User: The target is single-stranded DNA-binding protein, which coats exposed single-stranded DNA, and the binder is a nanobody.
Target sequence: MNNVVLIGRLTKDPELRYIPQSETAVANFTLAVDRPLAKEKTADFIRIVAFGKTAELCERFLVKGRLVGVQGRIQTGSFKAQSGETKYTTEVYADRVEFLEWGDKGGSDNEERKTKPSQMIPEGFQALEDDDDIPF
Starting nanobody sequence: QVQLQESGGGLVQAGGSLRLSCAASGSIFSDMTMGWYRQAPGKEREQVAGINSFGATAYADSVKGRFTISRDNDTVYLQMNSLKPEDTAVYYCAAAPMLTPSYFDEDFYWGQGTQVTVSS

Predicted starting complex, target first:
């Protein structure tokens, strides 16, 4: 069994790319996960990878500093650095990503929240632009 | 239609306690992160607590240790202890979508709010 659950804050906005042949979305971001019993404020920095629709949703709704829960699997890998040295990687492949904070749409600090392109329902508080639709 | 409906607000003396409830009518809420926000007059709305679908919680620093969020099947609670006058605000129940492939749900939901007034 390979299962991990993390709670942490994004260190930067997610980076979204597409795999060229399949056009599958891939999002990469790093969570800072606090160590609960550490004598000093110490965080572990854990790389998260999401695929497909989850990746697109992460890029759309998550920003630097957002607190999220991630459930997924540890995935190991390696690559050869320019020096010729083999470098080993450890990432979490996300199966589920959930908010723990979201503000109006998630951006209380709001430097042009990612919500800008849409009068998306996630601005909900203003919302009553529901002529497209009531949620159900 | 699915809805969030808050109750339990009121007037309380400083040092007192209140318990807010949020009835979440709709099966979709069991998969969503639920939270409590507050807005004092003249201030921006702020999140005070959140609880996700598997019970992980988060709190604003200003309420940590005094407030407890919990959830039952279709109800979300906020237990507020050691209340201070600065806790006076309208409190809103809210729900955020899961960021996982779902047939339905990129929607955020908000209740209408319940007033909490803490007198000195």
């Amino acid at each position: 069994m390979n299962n991990v659950v993390l709670i942490g804050r994004l260190t930067k906005d997610p980076e979204l790319r597409y795999i060229p042949q399949s056009e599958t979305a891939v999002a990469n971001f790093t969570l800072a996960v606090d160590r609960p019993l550490a004598k000093e404020k110490t965080a572990d920095f854990i790389r998260i990878v999401a695929f497909g629709k989850t990746a697109e949703l992460c890029e759309r709704f998550l920003v630097k500093g957002r607190l999220v829960g991630v459930q997924g699997r540890i995935q190991t890998g390696s690559f050869k650095a320019q020096s010729g040295e083999t470098k080993y990687t450890t990432e979490v492949y996300a199966d589920r990503v959930e908010f723990l904070e979201w503000g109006d749409k998630g951006g209380s600090d709001n430097e042009e929240r990612k919500t800008k392109p849409s009068q998306m329902i996630p601005e909900g508080f203003q919302a009553l632009e529901d002529d497209d639709d009531i949620p159900f | 239609q699915v809805q969030l409906q808050e109750s339990g607000g009121g007037l309380v003396q400083a040092g007192g306690s209140l318990r807010l409830s949020c009835a979440a009518s709709g099966s979709i809420f069991s998969d969503m992160t639920m939270g409590w926000y507050r807005q004092a007059p003249g201030k921006e709305r702020e999140q005070v607590a959140g609880i996700n679908s598997f019970g992980a919680t988060a709190y604003a620093d200003s309420v940590k240790g005094r407030f407890t969020i919990s959830r039952d099947n279709d109800t979300v609670y906020l237990q507020m202890n050691s209340l201070k006058p600065e806790d006076t605000a309208v409190y809103y129940c809210a729900a955020a979508p899961m960021l996982t492939p779902s047939y339905f749900d990129e929607d955020f939901y908000w209740g209408q709010g319940t007033q909490v007034t803490v007198s000195s």
How does the starting design sit?

Advisor: Numbering runs sequentially along each chain. In the model, CDR3 does most of the work. Its Leu99 packs among the target's Leu57, Phe61, Leu62, Val97 and Phe99, and pairs backbone to backbone with Val97. Glu106 forms salt bridges with the target's Lys53 and Arg60, while Phe108 packs on Phe61, Phe99 and Trp102. From CDR2, Asn52 and Ser53 hydrogen-bond to the target's Glu98. Framework residues Tyr37 and Gln47 reach the loop around Trp102. The structures, and every verdict on whether a change helps or hurts binding, come from computation; no experiment has confirmed them.

User: Round one is Met98→Val in CDR3, where Met98 packs on the target's Glu98. What happens?

Advisor: Predicted affinity rises, so Val98 joins the running best. The smaller side chain packs on the target's Arg96 instead of Glu98. Nearby, the binder's Asp31 gains a salt bridge and a backbone hydrogen bond to Arg96, and Thr100 reaches the backbone of Asp95. The new charge pairing may account for the gain.

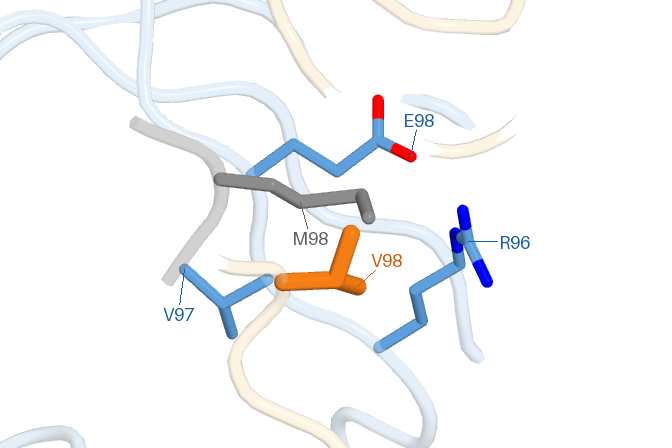
Met98→Val, with the old side chain in gray, the new one in orange and the target's Arg96, Val97 and Glu98 in blue. Only one of the repeated predictions is pictured each time, with dashes for its possible hydrogen bonds; the discussion ignores those that don't recur across predictions.

User: Now Ala96→Gly, also in CDR3. How does it fare?

Advisor: It is a far poorer predicted binder, and Ala96 stays. Ala96 packs on the target's Phe99 and Trp102. The model cannot place the glycine variant reliably, so there are no new contacts to compare. Losing the methyl group removes a small nonpolar contact and leaves the loop more flexible, which plausibly hurts.

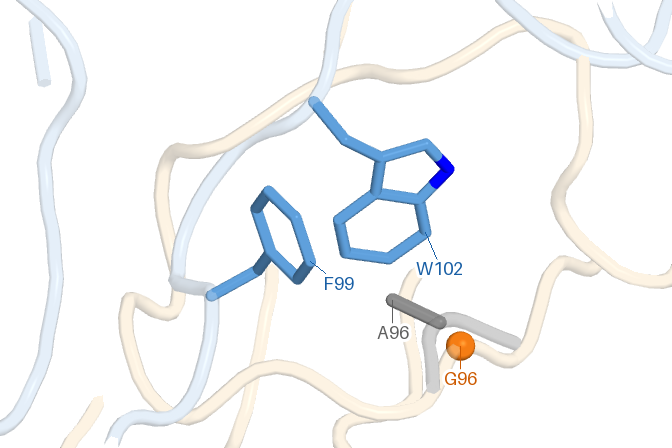
Ala96→Gly, laid onto the earlier design's pose, near the target's Phe99 and Trp102.

User: The next round pairs Asp31→Asn in CDR1 with Phe108→Met in CDR3. What does the pair do?

Advisor: The pair underperforms in silico by a wide margin, so neither substitution is kept. Asp31 had been bonded to the target's Arg96, and Phe108 had packed on Phe61, Phe99, Trp102 and Gly106. No dependable pose emerges for the variant. Asparagine gives up the negative charge facing Arg96 and methionine gives up an aromatic ring; either could matter, and this round cannot separate them.

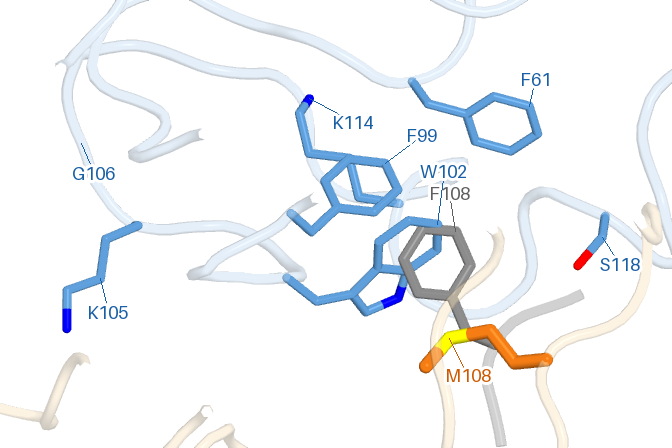
Phe108→Met, with the target's Phe61, Phe99, Trp102, Lys105, Gly106, Lys114 and Ser118.

User: What about Pro101→Asp, in CDR3 beside the target's Lys53 and Thr54?

Advisor: Predicted affinity rises sharply, and Asp101 enters the running best. Proline made only slight contact there. Aspartate's side chain hydrogen-bonds to Thr54 and to the backbone of Lys53 and Thr54, and its own backbone also bonds to Thr54. The salt bridge between Asp31 and Arg96 disappears, yet the prediction still improves greatly, probably because a polar, acidic side chain suits this spot near a lysine.

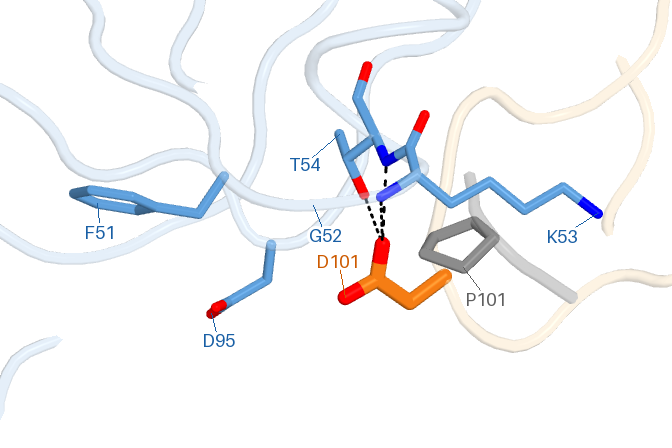
Pro101→Asp, with the target's Phe51, Gly52, Lys53, Thr54 and Asp95.

User: Next comes Phe54→Leu in CDR2. Phe54 rests on the target's Val5. Does the swap matter?

Advisor: Predicted affinity stays about level, and Phe54 is retained. Leucine still packs on Val5, although Phe108 and Trp110 lose minor contacts with the target's Gly107 and Asp104. Either nonpolar side chain seems to serve here.

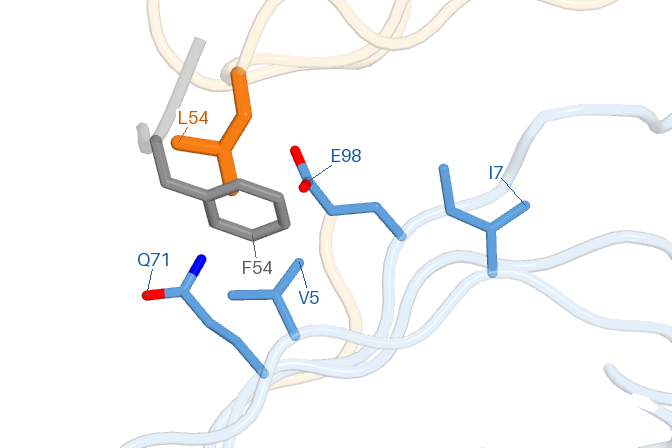
Phe54→Leu, with the target's Val5, Ile7, Gln71 and Glu98.

User: And Asn52→Val, also in CDR2?

Advisor: This one is predicted to bind more weakly, so Asn52 remains. Asparagine hydrogen-bonds to the target's Glu98 and packs on Glu98 and Leu100. Valine keeps the packing but cannot make the hydrogen bond. Thr33 picks up a bond to Glu98, and Phe54 and Ala58 gain packing, but these apparently do not make up for the lost polar partner.

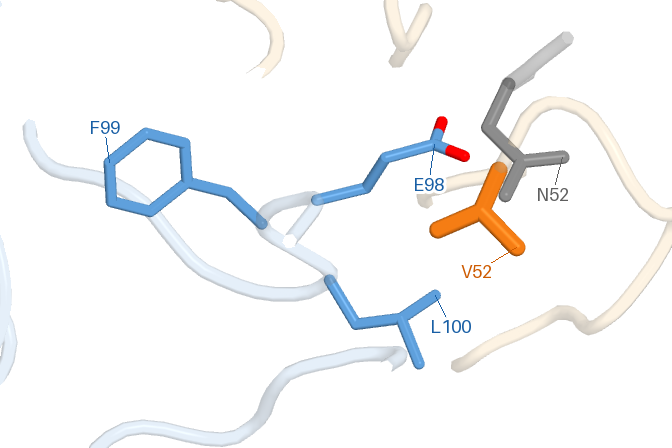
Asn52→Val, with the target's Glu98, Phe99 and Leu100.

User: Glu106→Trp replaces the CDR3 acid that faces the target's Lys53 and Arg60. What is the result?

Advisor: There is little predicted change either way, and Glu106 is kept. Tryptophan loses both salt bridges but still packs on Lys53 and Leu57, and it adds contact with the target's Pro117. The larger aromatic surface may offset the lost charge pairing.

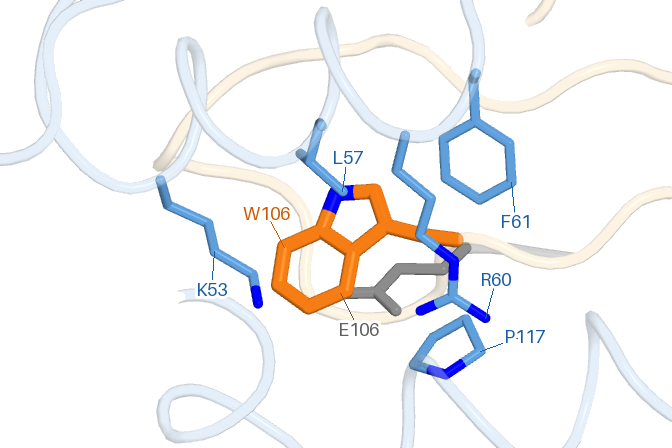
Glu106→Trp, with the target's Lys53, Leu57, Arg60, Phe61 and Pro117.

User: Then Asp31→Lys and Val98→Phe are made together. Both positions lie near the target's Arg96. How does the double substitution do?

Advisor: It is predicted to bind much more weakly and is dropped. Lys31 loses Asp31's backbone hydrogen bond to Arg96 and only comes near Glu98. Phe98 packs on both Arg96 and Glu98, so that side chain does find contacts. Placing a positive lysine near a positive arginine is a plausible problem, but the pair cannot show which change is responsible.

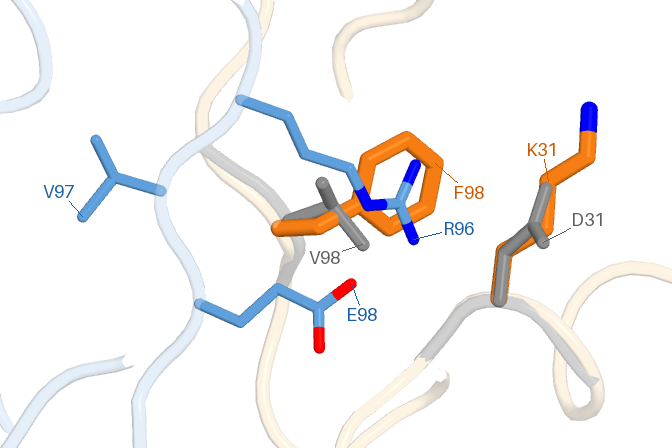
Val98→Phe and Asp31→Lys, with the target's Arg96, Val97 and Glu98.

User: Another CDR1 pair: Asp31→Phe with Thr33→Leu. What does the model say?

Advisor: The pair is a poorer predicted binder, and the running best is unchanged. Phe31 packs on the target's Arg96 but loses the backbone hydrogen bond. Leu33 packs more widely, from Phe99 to Trp102, yet loses threonine's hydrogen bond to the backbone of Phe99. The whole pose shifts: Asn52 gains a bond to the backbone of Leu100, while Tyr37 and Gln47 lose bonds to the loop. Extra nonpolar packing may not repay those polar losses, though the blame cannot be divided.

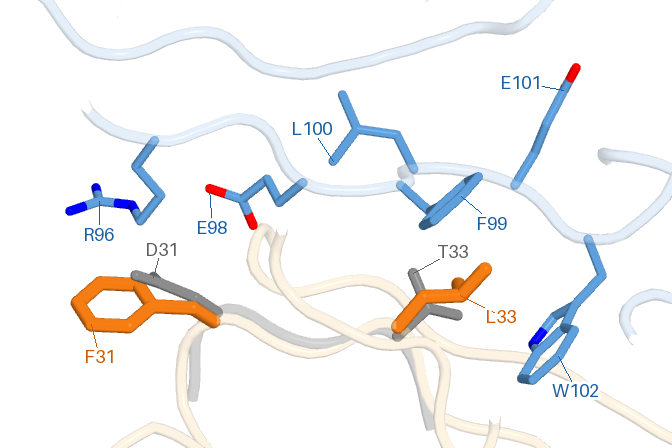
Thr33→Leu and Asp31→Phe, with the old binder laid onto the new pose, near the target's Arg96, Glu98, Phe99, Leu100, Glu101 and Trp102.

User: What follows from Tyr103→Met in CDR3, where tyrosine only lightly touches the target's Lys53?

Advisor: Predicted affinity is essentially unmoved, and Tyr103 stays. Met103 packs on Leu57 and makes a backbone hydrogen bond to Lys53, and Asp31 regains its salt bridge with Arg96. Against that, Glu106 loses its salt bridge with Lys53, and Ser53 loses a backbone bond to Glu98. Gains and losses may roughly cancel.

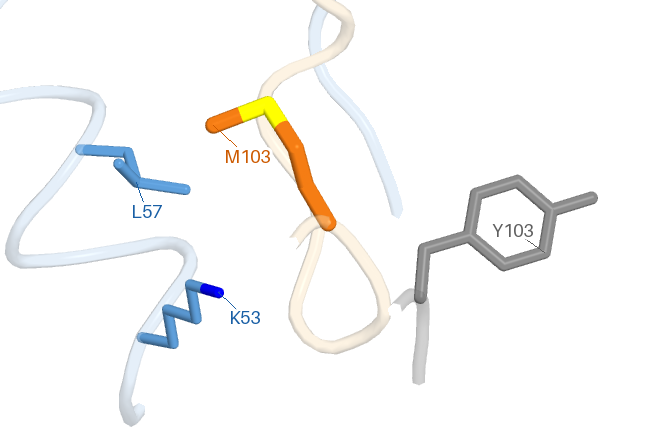
Tyr103→Met, with the target's Lys53 and Leu57.

User: Leu99→Ile alters the CDR3 side chain buried among the target's nonpolar residues. Better or worse?

Advisor: Neither: the two are predicted to bind about equally well, and Leu99 is retained. Isoleucine keeps the packing on Leu57, Cys58, Phe61, Leu62, Val97 and Phe99, adds Thr54, and preserves the backbone pairing with Val97. The similar size and nonpolar character probably explain the tie.

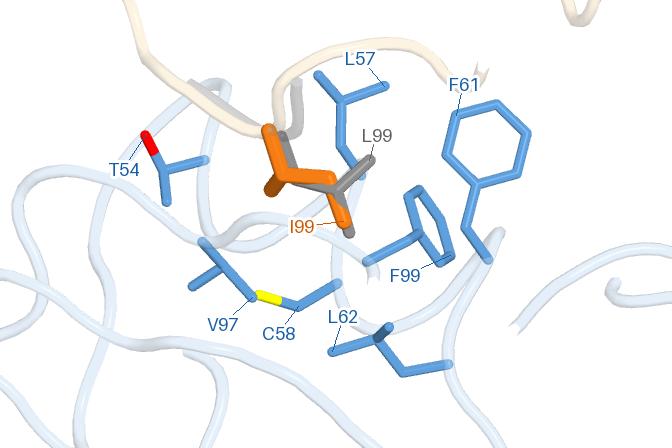
Leu99→Ile, with the target's Thr54, Leu57, Cys58, Phe61, Leu62, Val97 and Phe99.

User: The next round trims two threonines: Thr33→Ser in CDR1 and Thr100→Ser in CDR3. What happens?

Advisor: Together they outperform the running best in silico, and both serines are carried forward. The direct contacts look the same as before: Ser33 bonds to the backbone of Phe99 and packs on Phe99 and Trp102, while Ser100 bonds to the backbone of Asp95 and packs on Arg96. Elsewhere, Gln47 gains a bond to the backbone of Trp102, and Tyr103 gains bonds to Lys53 and Arg96. Those additions may help, but neither serine can be credited separately.

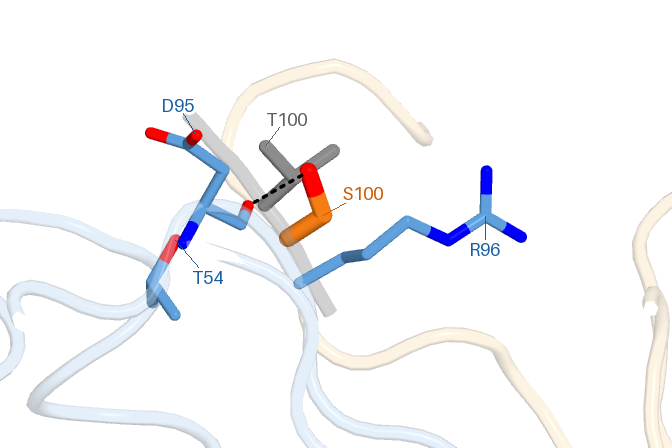
Thr100→Ser, with the target's Thr54, Asp95 and Arg96.

User: Back at position 99, what does Leu99→Gln do?

Advisor: Predicted affinity falls steeply, so leucine stays. The variant has no trustworthy pose, so its contacts are unknown. Glutamine's polar amide is likely a poor match for the nonpolar surroundings that Leu99 fills.

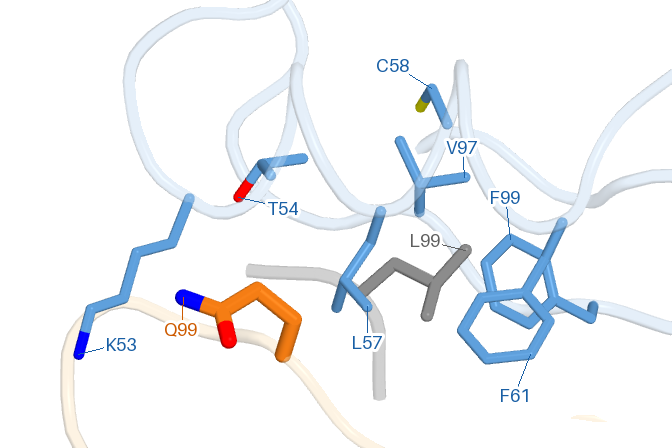
Leu99→Gln, with the target's Lys53, Thr54, Leu57, Cys58, Phe61, Val97 and Phe99.

User: And Ser53→Tyr in CDR2 together with Pro97→Leu in CDR3?

Advisor: The combination is a much poorer predicted binder and is set aside. Ser53 bonds to the target's Glu98 through both side chain and backbone, and Pro97 packs on Phe99. The variant cannot be placed with confidence. Tyrosine's bulk may crowd the site that small serine occupies, but the leucine could be at fault instead.

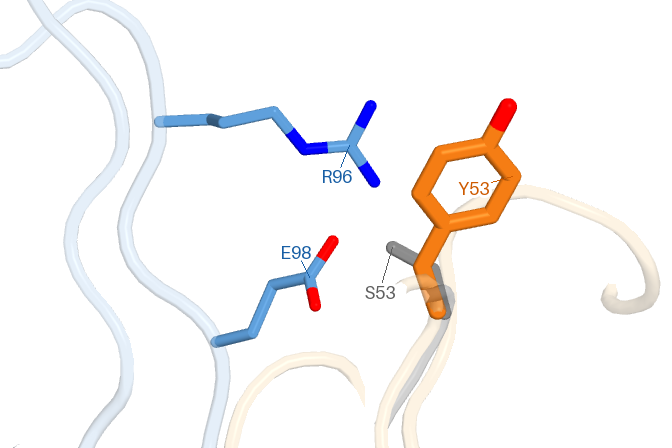
Ser53→Tyr, laid onto the earlier design's pose, near the target's Arg96 and Glu98.

User: Phe54→Tyr revisits the CDR2 side chain, which now packs on the target's Val5 and Ile7. Any effect?

Advisor: No meaningful one is predicted, and Phe54 remains. Tyrosine keeps its packing on Val5 but loses Ile7. An added hydroxyl seems tolerable here, perhaps because the aromatic ring is preserved.

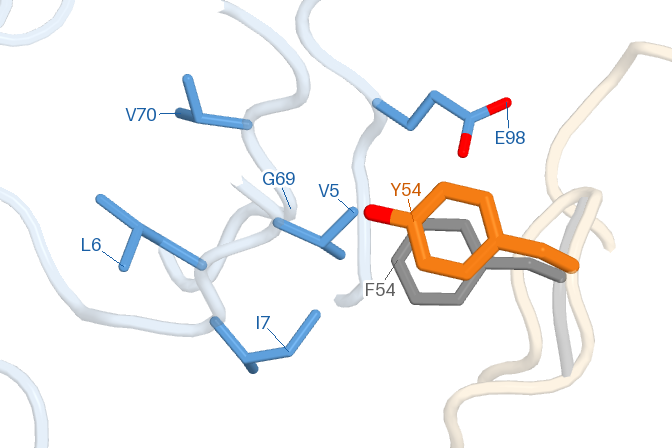
Phe54→Tyr, with the target's Val5, Leu6, Ile7, Gly69, Val70 and Glu98.

User: How about Phe104→Tyr in CDR3, close to the target's Lys53?

Advisor: The prediction is a near tie, so Phe104 is kept. Both side chains merely graze Lys53, and the only noted change is Phe108 packing on the target's Gly106. With so little contact at this position, a small effect is unsurprising.

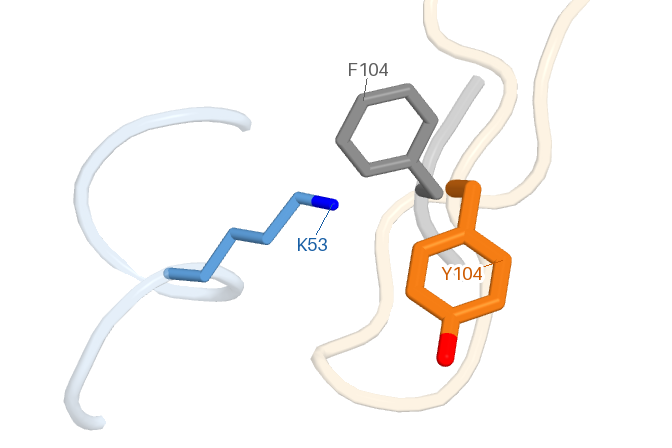
Phe104→Tyr, with the target's Lys53.

User: And Leu99→Pro?

Advisor: It underperforms drastically in silico, and Leu99 holds its place. Again no reliable pose is available. Proline is rigid and lacks a backbone N–H, so it is probably ill suited to the backbone pairing with the target's Val97.

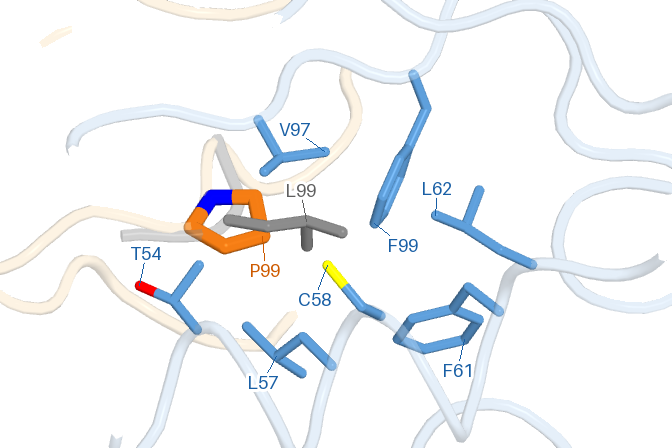
Leu99→Pro, with the target's Thr54, Leu57, Cys58, Phe61, Leu62, Val97 and Phe99.

User: Which design is the overall best, then?

Advisor: It is the starting nanobody with Thr33→Ser, Met98→Val, Thr100→Ser and Pro101→Asp, and it is a far better predicted binder than the start.
Final nanobody sequence: QVQLQESGGGLVQAGGSLRLSCAASGSIFSDMSMGWYRQAPGKEREQVAGINSFGATAYADSVKGRFTISRDNDTVYLQMNSLKPEDTAVYYCAAAPVLSDSYFDEDFYWGQGTQVTVSS

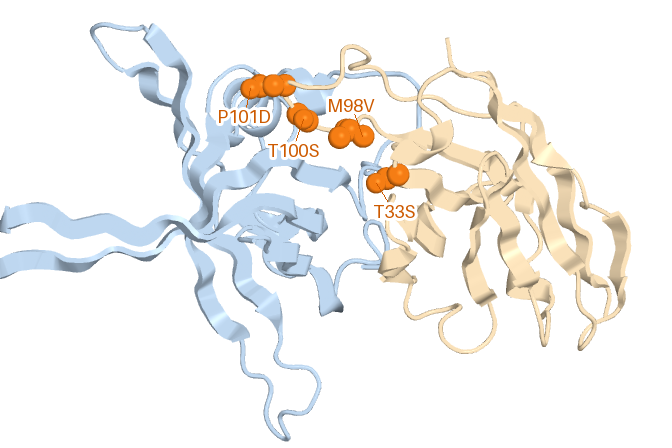
The whole final complex, with the target in pale blue, the binder in pale orange and the side chains that differ from the start as orange spheres.

User: What does this target want from a binder?

Advisor: The predictions favor a nonpolar, branched side chain at position 99, set among the target's Leu57, Phe61, Val97 and Phe99. Leucine and isoleucine both serve; glutamine and proline should be avoided. At 101, aspartate is strongly favored over proline beside Lys53 and Thr54. At 98, valine is preferred to methionine; phenylalanine was tried only alongside Asp31→Lys, so its own effect is open.

Keep alanine at 96 rather than glycine, and asparagine at 52, where it can hydrogen-bond to the target's Glu98. Position 54 accepts phenylalanine, leucine or tyrosine against Val5. Position 106 tolerates glutamate or tryptophan, and 103 and 104 also tolerate the changes tried.

Other lessons are less certain because substitutions came in pairs. Serines at 33 and 100 are favored together. Keeping Asp31, Ser53, Pro97 and Phe108 is the cautious choice, since every pair that altered them did worse in the predictions, though no single change was isolated.